# Reading a nanobody's interface with a helix-turn-helix protein

The target is a helix-turn-helix domain-containing protein from Thermogemmatispora, possibly just one domain of it: MHKTTIWERVLMEEEYFSAEDIARMLHVNIKRVYQWIKESRLKAANIGTKRRPNYRITRKALQDFLNQGDAR

The starting nanobody (VHH) is: QVQLQESGGGLVQAGGSLRLSCAASGRTFSIIAMGWFRQAPGTEREFVAAIKWISRRTYYADSVKGRFTISIDKAKNTVYLQMNSLKPEDTAVYYCAANSTTENPEEPEYWGQGTQVTVSS

In silico complex, binder last:
């Protein structure tokens, strides 16, 4: 029987990235990140409004996006 | 493929303070969490503190809570452990640890080589 270590609990706790986080991590303009979201290439939940979006991106969504990433 | 290098260990009197640093290199944008473990002679390596890379949420072992503070400088890809109110029981080799995946989450994926901290009375 496997006991959950504190390290495992730390790692498995879900994190969310902002669009700004993604732009900084990938060294792109934030408008590029918004375009990826609009194109449904980067999955994101909008917890803001349509006019003032506030996106939340999971680590899985980012990984899936990067795994698709041979397109320029 | 992350490499970790600790620094800042040394000899300090009880009640004193010391700051450890751990510089990460390689594919650092993929880091999920970094942290510190320690091992005294004849004991198992034990968790000390961790920080999530993006959210900066922190985690501490009960034995160090209130005395140690973990923090991050993303621009330098460096994690710090500020150790205050040090006790002889804190004497150990301190290891930096990190994961960039959750595939084998039971223990750290990457380790530094360790830095000795010795607290004298």
């Amino acid at each position: 029987m496997h006991k959950t270590t504190i390290w495992e609990r730390v790692l498995m706790e879900e994190e969310y990235f902002s669009a700004e986080d993604i732009a900084r991590m990938l060294h792109v303009n934030i408008k590029r990140v918004y375009q990826w979201i609009k194109e449904s290439r980067l999955k994101a939940a909008n917890i803001g409004t349509k006019r003032r979006p506030n996106y939340r991106i999971t680590r899985k969504a980012l990984q899936d996006f990067l795994n698709q990433g041979d397109a320029r | 493929q992350v490499q970790l290098q600790e620094s800042g260990g040394g000899l300090v009197q009880a009640g004193g303070s010391l700051r450890l640093s751990c510089a990460a290199s390689g594919r650092t944008f993929s880091i999920i969490a970094m942290g510190w473990f320690r091992q005294a002679p004849g004991t198992e390596r034990e968790f000390v503190a961790a920080i999530k890379w993006i959210s900066r949420r922190t985690y501490y072992a009960d034995s160090v809570k209130g005395r140690f503070t973990i923090s991050i400088d993303k621009a330098k890809n460096t994690v710090y452990l500020q150790m205050n109110s040090l006790k002889p029981e804190d004497t150990a080799v301190y290891y930096c640890a990190a994961n960039s995946t959750t595939e084998n989450p039971e223990e750290p994926e990457y380790w530094g080589q360790g830095t000795q901290v010795t607290v004298s009375s």

Residues are numbered sequentially along each chain, without an antibody numbering scheme. All structures and binding effects here are computed, and none is measured experimentally.

The site centres on a target helix carrying Trp7, Val10 and Leu11. The nanobody's Phe37, Phe47, Ala50, Asn99 and Pro108 gather around that tryptophan, while CDR2, one of its three binding loops, reaches target Glu13, Glu15, Phe17 and Met25. Each variant alters the best design so far, initially the starting nanobody, and is compared with it.

## Around target Trp7 and Glu15

Q: What happens with p.Asn99Phe and p.Glu106Ser, both in CDR3?

A: The variant ranks far lower. Asn99 normally hydrogen-bonds to target Trp7 and rests against Trp7 and Leu11, while the backbone of Glu106 bonds to target Thr5. No reliable complex emerges after the change. Phenylalanine is bulkier and cannot make asparagine's bond, a plausible cause, though either substitution could contribute.

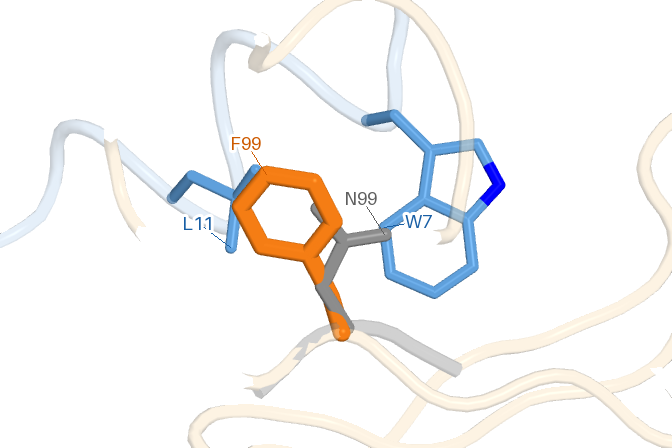
Position 99 in p.Asn99Phe sits beside target Trp7 and Leu11, with the old side chain gray, the new one orange and target residues blue. These views use one predicted model apiece and draw its polar contacts as dashes; only those that persist from model to model count as bonds in the text.

Q: How do p.Gly35Glu in CDR1 and p.Ser55Asn in CDR2 fare?

A: Predicted affinity is much lower, and the binding geometry becomes uncertain. Gly35 only grazes target Trp7, but glutamate could crowd that ring with a charged group. Asparagine might also disturb the hydrogen bonds from Ser55 to target Glu15.

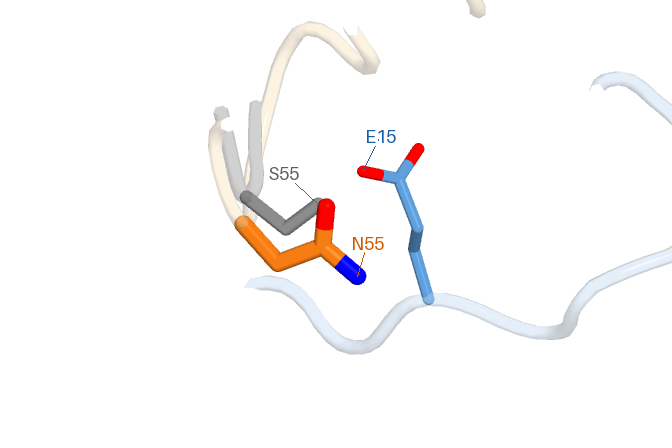
The p.Ser55Asn substitution is shown with target Glu15.

Q: What about p.Ile54Leu in CDR2 with p.Glu103Arg in CDR3?

A: This pair is predicted to improve binding and is carried forward. Leu54 keeps isoleucine's hydrophobic contacts with target Phe17 and Met25 but loses the backbone bond to target Glu15. The nanobody's Lys52 gains a salt bridge to Glu15 and gives up a bond to the backbone of target Leu11. Neither residue at 103 touches the target steadily, and the credit cannot be divided.

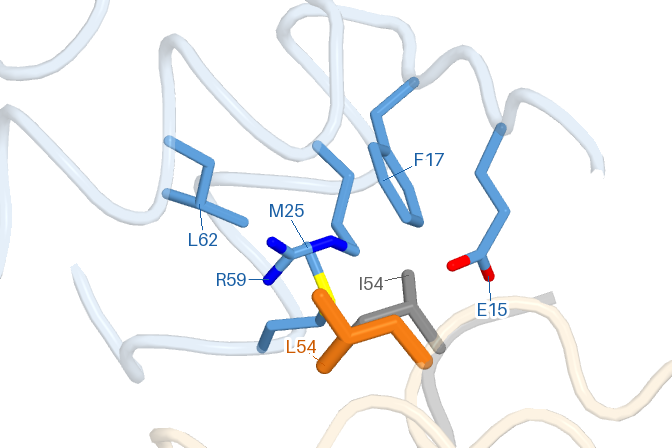
Position 54 in p.Ile54Leu appears among target Glu15, Phe17 and Met25.

Q: How does p.Arg27Met in CDR1 work with p.Ala50Lys in CDR2?

A: The variant underperforms badly in silico, with no dependable pose. Arg27 has no stable target contact, whereas Ala50 fits against target Trp7 and Val10. A long, charged lysine in that nonpolar spot is the likelier problem.

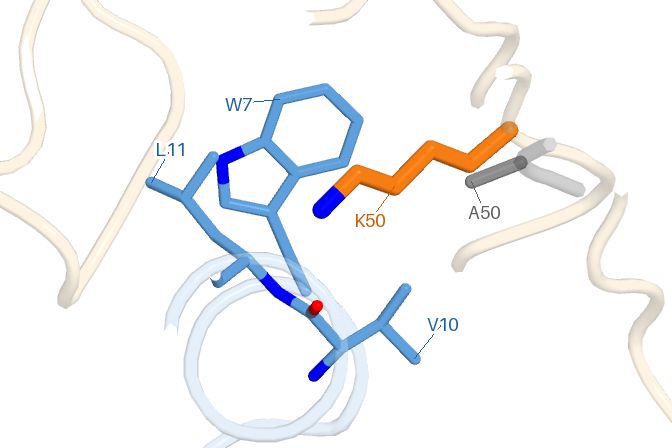
The p.Ala50Lys substitution is drawn with target Trp7, Val10 and Leu11.

Q: And p.Arg27Lys with p.Asn99Leu?

A: These rank far lower, leaving the nanobody's placement unresolved. Position 27 keeps its charge and has no steady contact to lose. Leucine is close to asparagine in size but cannot hydrogen-bond to target Trp7. Since both nonpolar replacements at 99 accompany steep drops, that bond may matter.

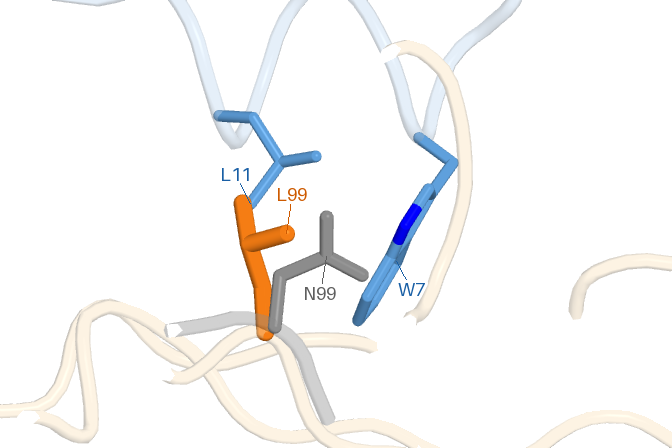
Target Trp7 and Leu11 are shown near p.Asn99Leu.

## CDR2, CDR3 and the target surface near Met25

Q: What follows from p.Leu54Ile with p.Pro105Ala in CDR3?

A: Predicted affinity is lower, so Leu54 and Pro105 stay. Ile54 recovers the backbone bond to target Glu15 and still touches Phe17, but loses Met25. Ala105 keeps target Glu8 and trades Met12 for Leu11, which the nanobody's Thr102 now also touches. The lost methionine contacts, or a looser loop without proline, could explain the decline.

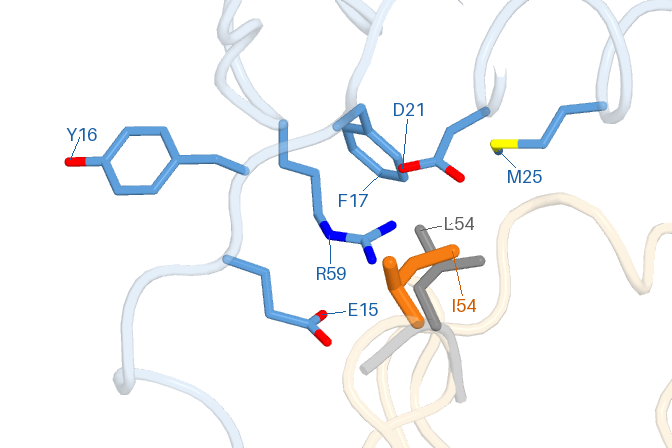
The p.Leu54Ile substitution is seen with target Glu15, Phe17 and Met25.

Q: How do p.Ala98Leu and p.Ser100Lys affect CDR3?

A: The variant outperforms in silico and becomes the best design so far. Position 98 only brushes target Trp7 before and after, and position 100 has no steady contact either way. Elsewhere, the nanobody's Ser30 gains contact with target Gln63 and a hydrogen bond to Asn67. Leu54 leaves target Phe17 and Met25, and Ser55 stops packing against target Glu15. These contacts offer no clear explanation for the gain.

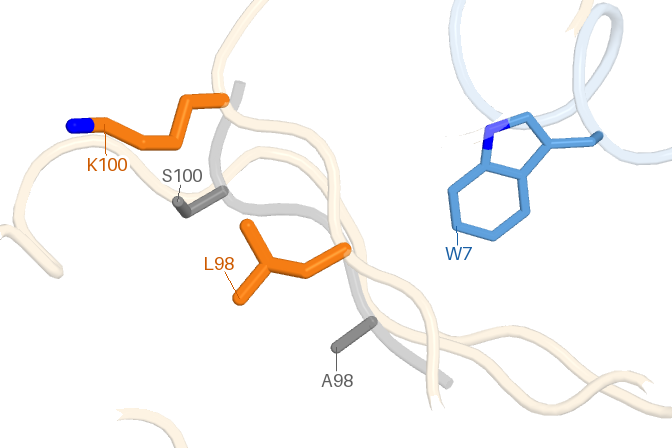
Both p.Ala98Leu and p.Ser100Lys are shown with target Trp7.

Q: What do p.Lys52Asn in CDR2 and p.Thr102Ile in CDR3 do together?

A: They rank higher, and both are kept. The pose shifts. Where Thr102 touches only target Met12, Ile102 nestles among Met12, Met25, Leu26, Leu62 and Leu66 and forms a backbone-to-backbone hydrogen bond with Met25. Asn52 keeps the bond to target Val10's backbone and rests against Glu13, but loses lysine's Glu13 backbone bond and Glu15 salt bridge.

The nanobody's Ile32 moves from target Arg59 to Met25, Ser55 bonds to target Glu13, and the Lys100 backbone bonds to target His27. Ser30 loses its recent contacts. Burying isoleucine in a hydrophobic pocket is an attractive explanation, although this variant does not isolate it.

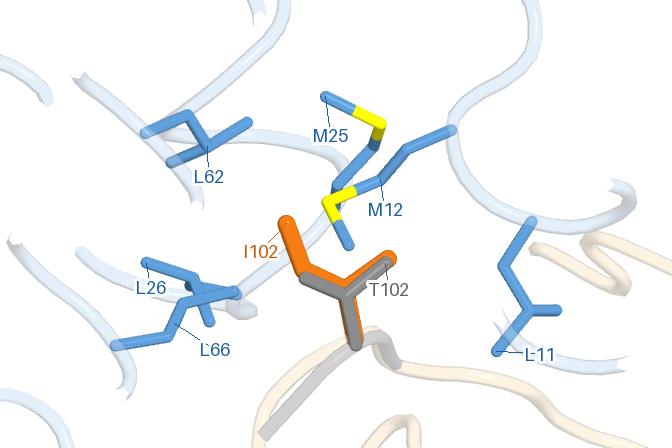
Position 102 in p.Thr102Ile is drawn with target Met12, Met25, Leu26, Leu62 and Leu66.

## Contacts across all three loops

Q: What is the effect of p.Ala33Gly in CDR1 with p.Tyr59Asp in CDR2?

A: The pair is predicted to impair binding greatly. Tyr59 lies against target Val10 and hydrogen-bonds to Glu13, whereas Asp59 touches target Ile6 and forms a salt bridge with Arg9. Position 33, already a faint contact, no longer reaches target Val10. A new salt bridge need not repay the loss of an aromatic ring, and glycine may also loosen CDR1.

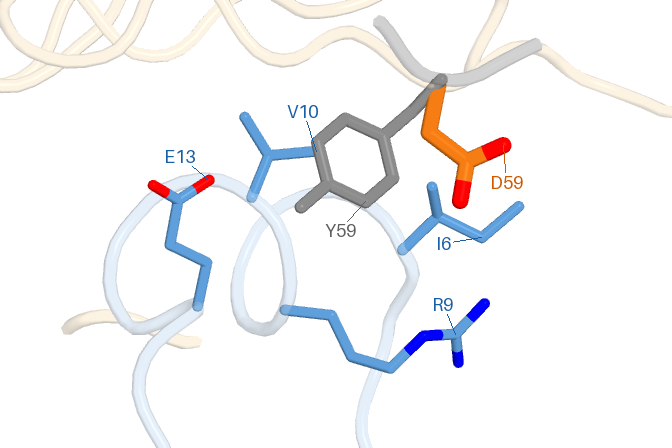
The p.Tyr59Asp substitution appears with target Ile6, Arg9, Val10 and Glu13.

Q: How about p.Ser30Leu in CDR1 and p.Pro108Gly in CDR3?

A: This variant ranks much lower and yields no trustworthy complex. Ser30 merely skims target His27, while Pro108 presses on target Trp7. Glycine removes that ring contact and frees the backbone, which makes it the stronger suspect.

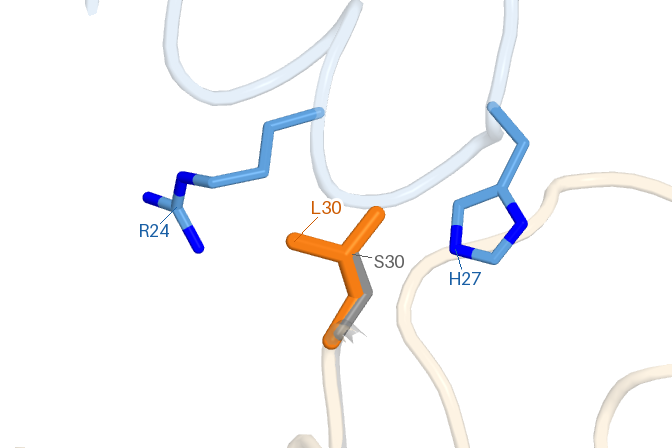
Target Arg24 and His27 are drawn near p.Ser30Leu.

Q: What happens when p.Tyr59Leu accompanies p.Ile102Thr?

A: Predicted affinity falls sharply, and no convincing pose remains. Leucine cannot supply tyrosine's bond to target Glu13, and the smaller, polar threonine probably suits the pocket around target Leu26 less well. Either loss could be responsible.

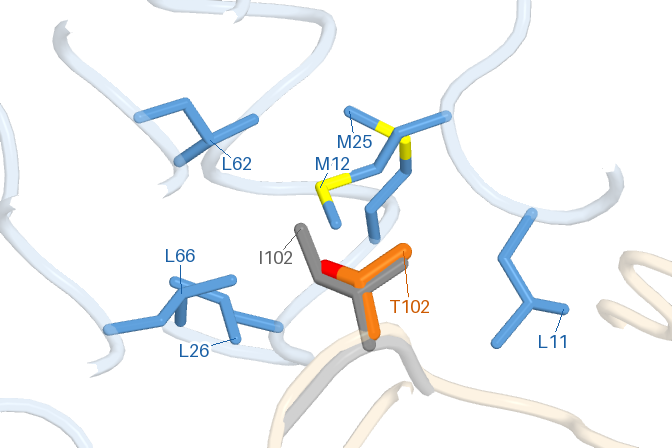
The p.Ile102Thr substitution is shown against target Met12, Met25, Leu26, Leu62 and Leu66.

Q: How do p.Ser30Gly and p.Pro108Ser compare?

A: They underperform by a wide margin in silico, without a reliable binding mode. Glycine removes only a faint contact with target His27, while serine lacks proline's rigid, nonpolar surface for target Trp7. This again points to Pro108, although position 30 changes both times.

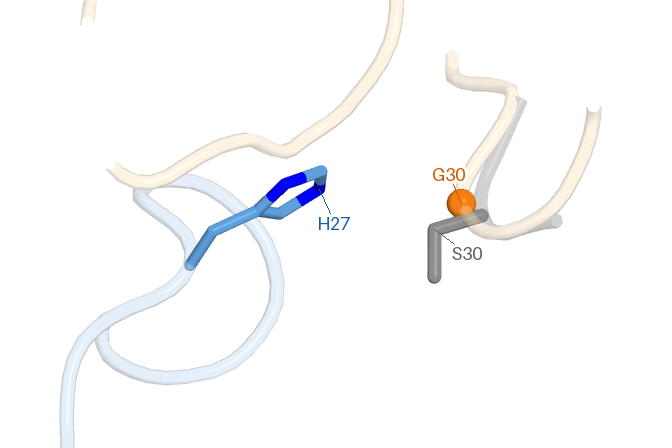
Position 30 in p.Ser30Gly is seen with target His27.

Q: What comes of p.Gly35Ser with p.Ile102Tyr?

A: The variant ranks far lower, and its docking is uncertain. Tyrosine may be too large for the pocket that Ile102 occupies. Serine also adds a side chain next to target Trp7, where space may be scarce.

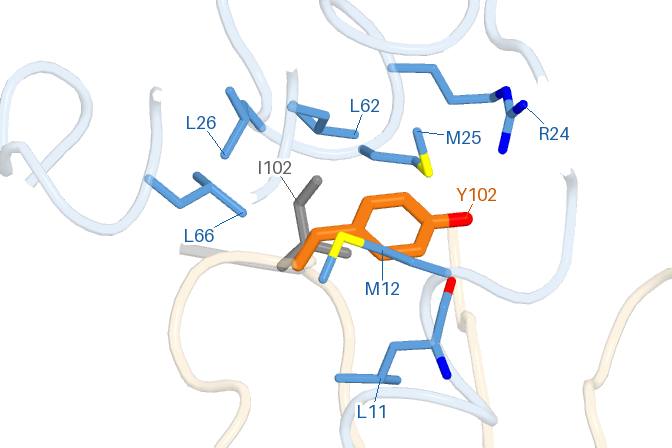
The p.Ile102Tyr substitution is drawn among target Met12, Met25, Leu26, Leu62 and Leu66.

Q: And p.Ile32Gly in CDR1 with p.Pro108Val?

A: Together they are predicted to impair binding severely. Ile32 packs against target Leu11 and Met25, but glycine hardly reaches Leu11. Val108 still contacts target Trp7, and the nanobody's Ala33 settles against Trp7 and Leu11. However, CDR3 loses Ile102's backbone bond to target Met25, Glu106's to target Thr5, and Lys100's packing on target His27. Proline may therefore help shape the loop, though losing isoleucine could also unsettle it.

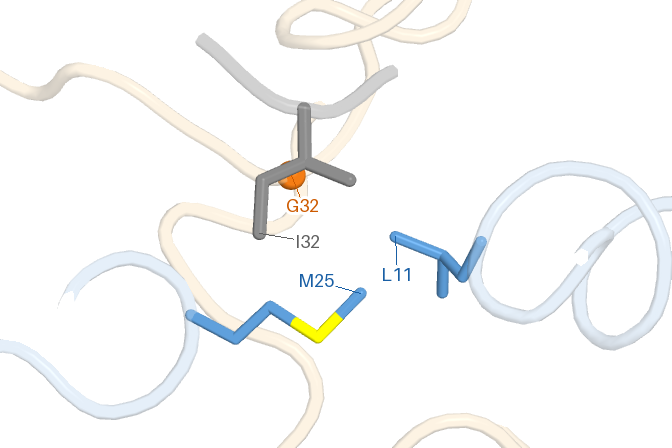
Target Leu11 and Met25 are shown with p.Ile32Gly.

Q: What does p.Leu54Arg do on its own?

A: It is predicted to improve binding and is carried forward. Leu54 has no steady target contact in this pose, whereas Arg54 packs against target Arg24. Like charges ordinarily repel, but the flat ends of arginines can stack, so added contact may outweigh the repulsion. The gain belongs to this substitution, even if its mechanism is uncertain.

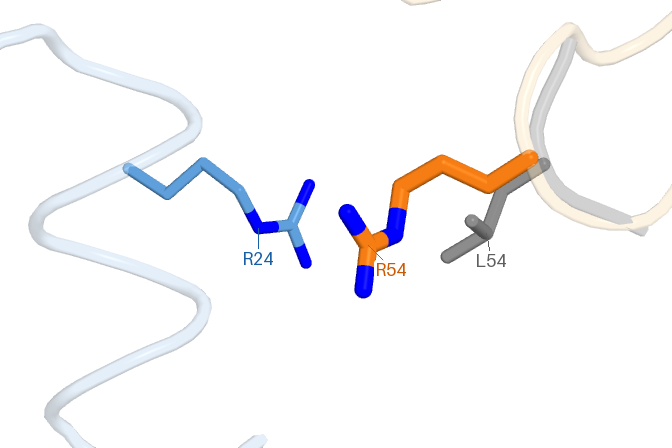
The p.Leu54Arg substitution appears beside target Arg24.

Q: How does p.Asn52Tyr fare alongside p.Ile102Thr?

A: Predicted affinity is far lower, with no well-defined complex. Tyrosine may crowd the spot where Asn52 bonds to target Val10's backbone, and threonine probably weakens the pocket contacts. Thr102 is tolerated in earlier designs with Lys52, so its cost may depend on the surrounding residues and pose.

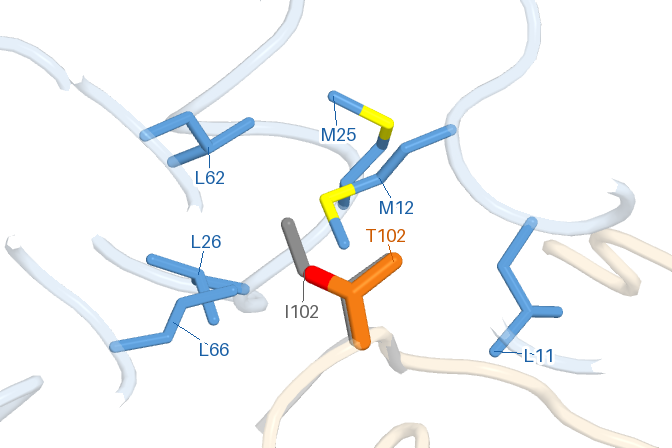
Position 102 in p.Ile102Thr is shown with target Leu11, Met12, Met25, Leu26, Leu62 and Leu66.

## The whole interface

The best design overall carries p.Lys52Asn, p.Ile54Arg, p.Ala98Leu, p.Ser100Lys, p.Thr102Ile and p.Glu103Arg. It ranks far higher than the start, and its interface is confidently predicted.

Its sequence is: QVQLQESGGGLVQAGGSLRLSCAASGRTFSIIAMGWFRQAPGTEREFVAAINWRSRRTYYADSVKGRFTISIDKAKNTVYLQMNSLKPEDTAVYYCALNKTIRNPEEPEYWGQGTQVTVSS

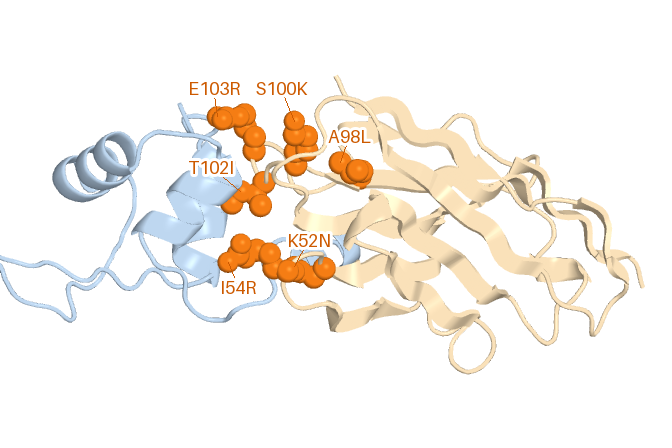
The final complex shows the target in pale blue and the nanobody in pale orange, with side chains that differ from the start as orange spheres.

The predictions favor a close fit to two hydrophobic areas of this target. Around target Trp7, Val10 and Leu11, they favor small nanobody residues at 35 and 50, hydrogen-bonding Asn99, rigid Pro108 and nonpolar Ile32, with framework Phe37 against the tryptophan. In the pocket of target Met12, Met25, Leu26, Leu62 and Leu66, they favor a medium-sized aliphatic side chain, Ile102.

Polar contacts frame these areas. The nanobody's Asn52 bonds to target Val10's backbone, Ser55 and Tyr59 to target Glu13, and Arg103 to the backbones of target Leu26 and Ala71. Arg54 adds contact with target Arg24.

The predictions argue against bulk or charge beside target Trp7, nonpolar replacements for Asn99, threonine or tyrosine at 102 in this pose, and removing Tyr59 or Pro108. These warnings come from paired substitutions, so each remains an inference about the individual position.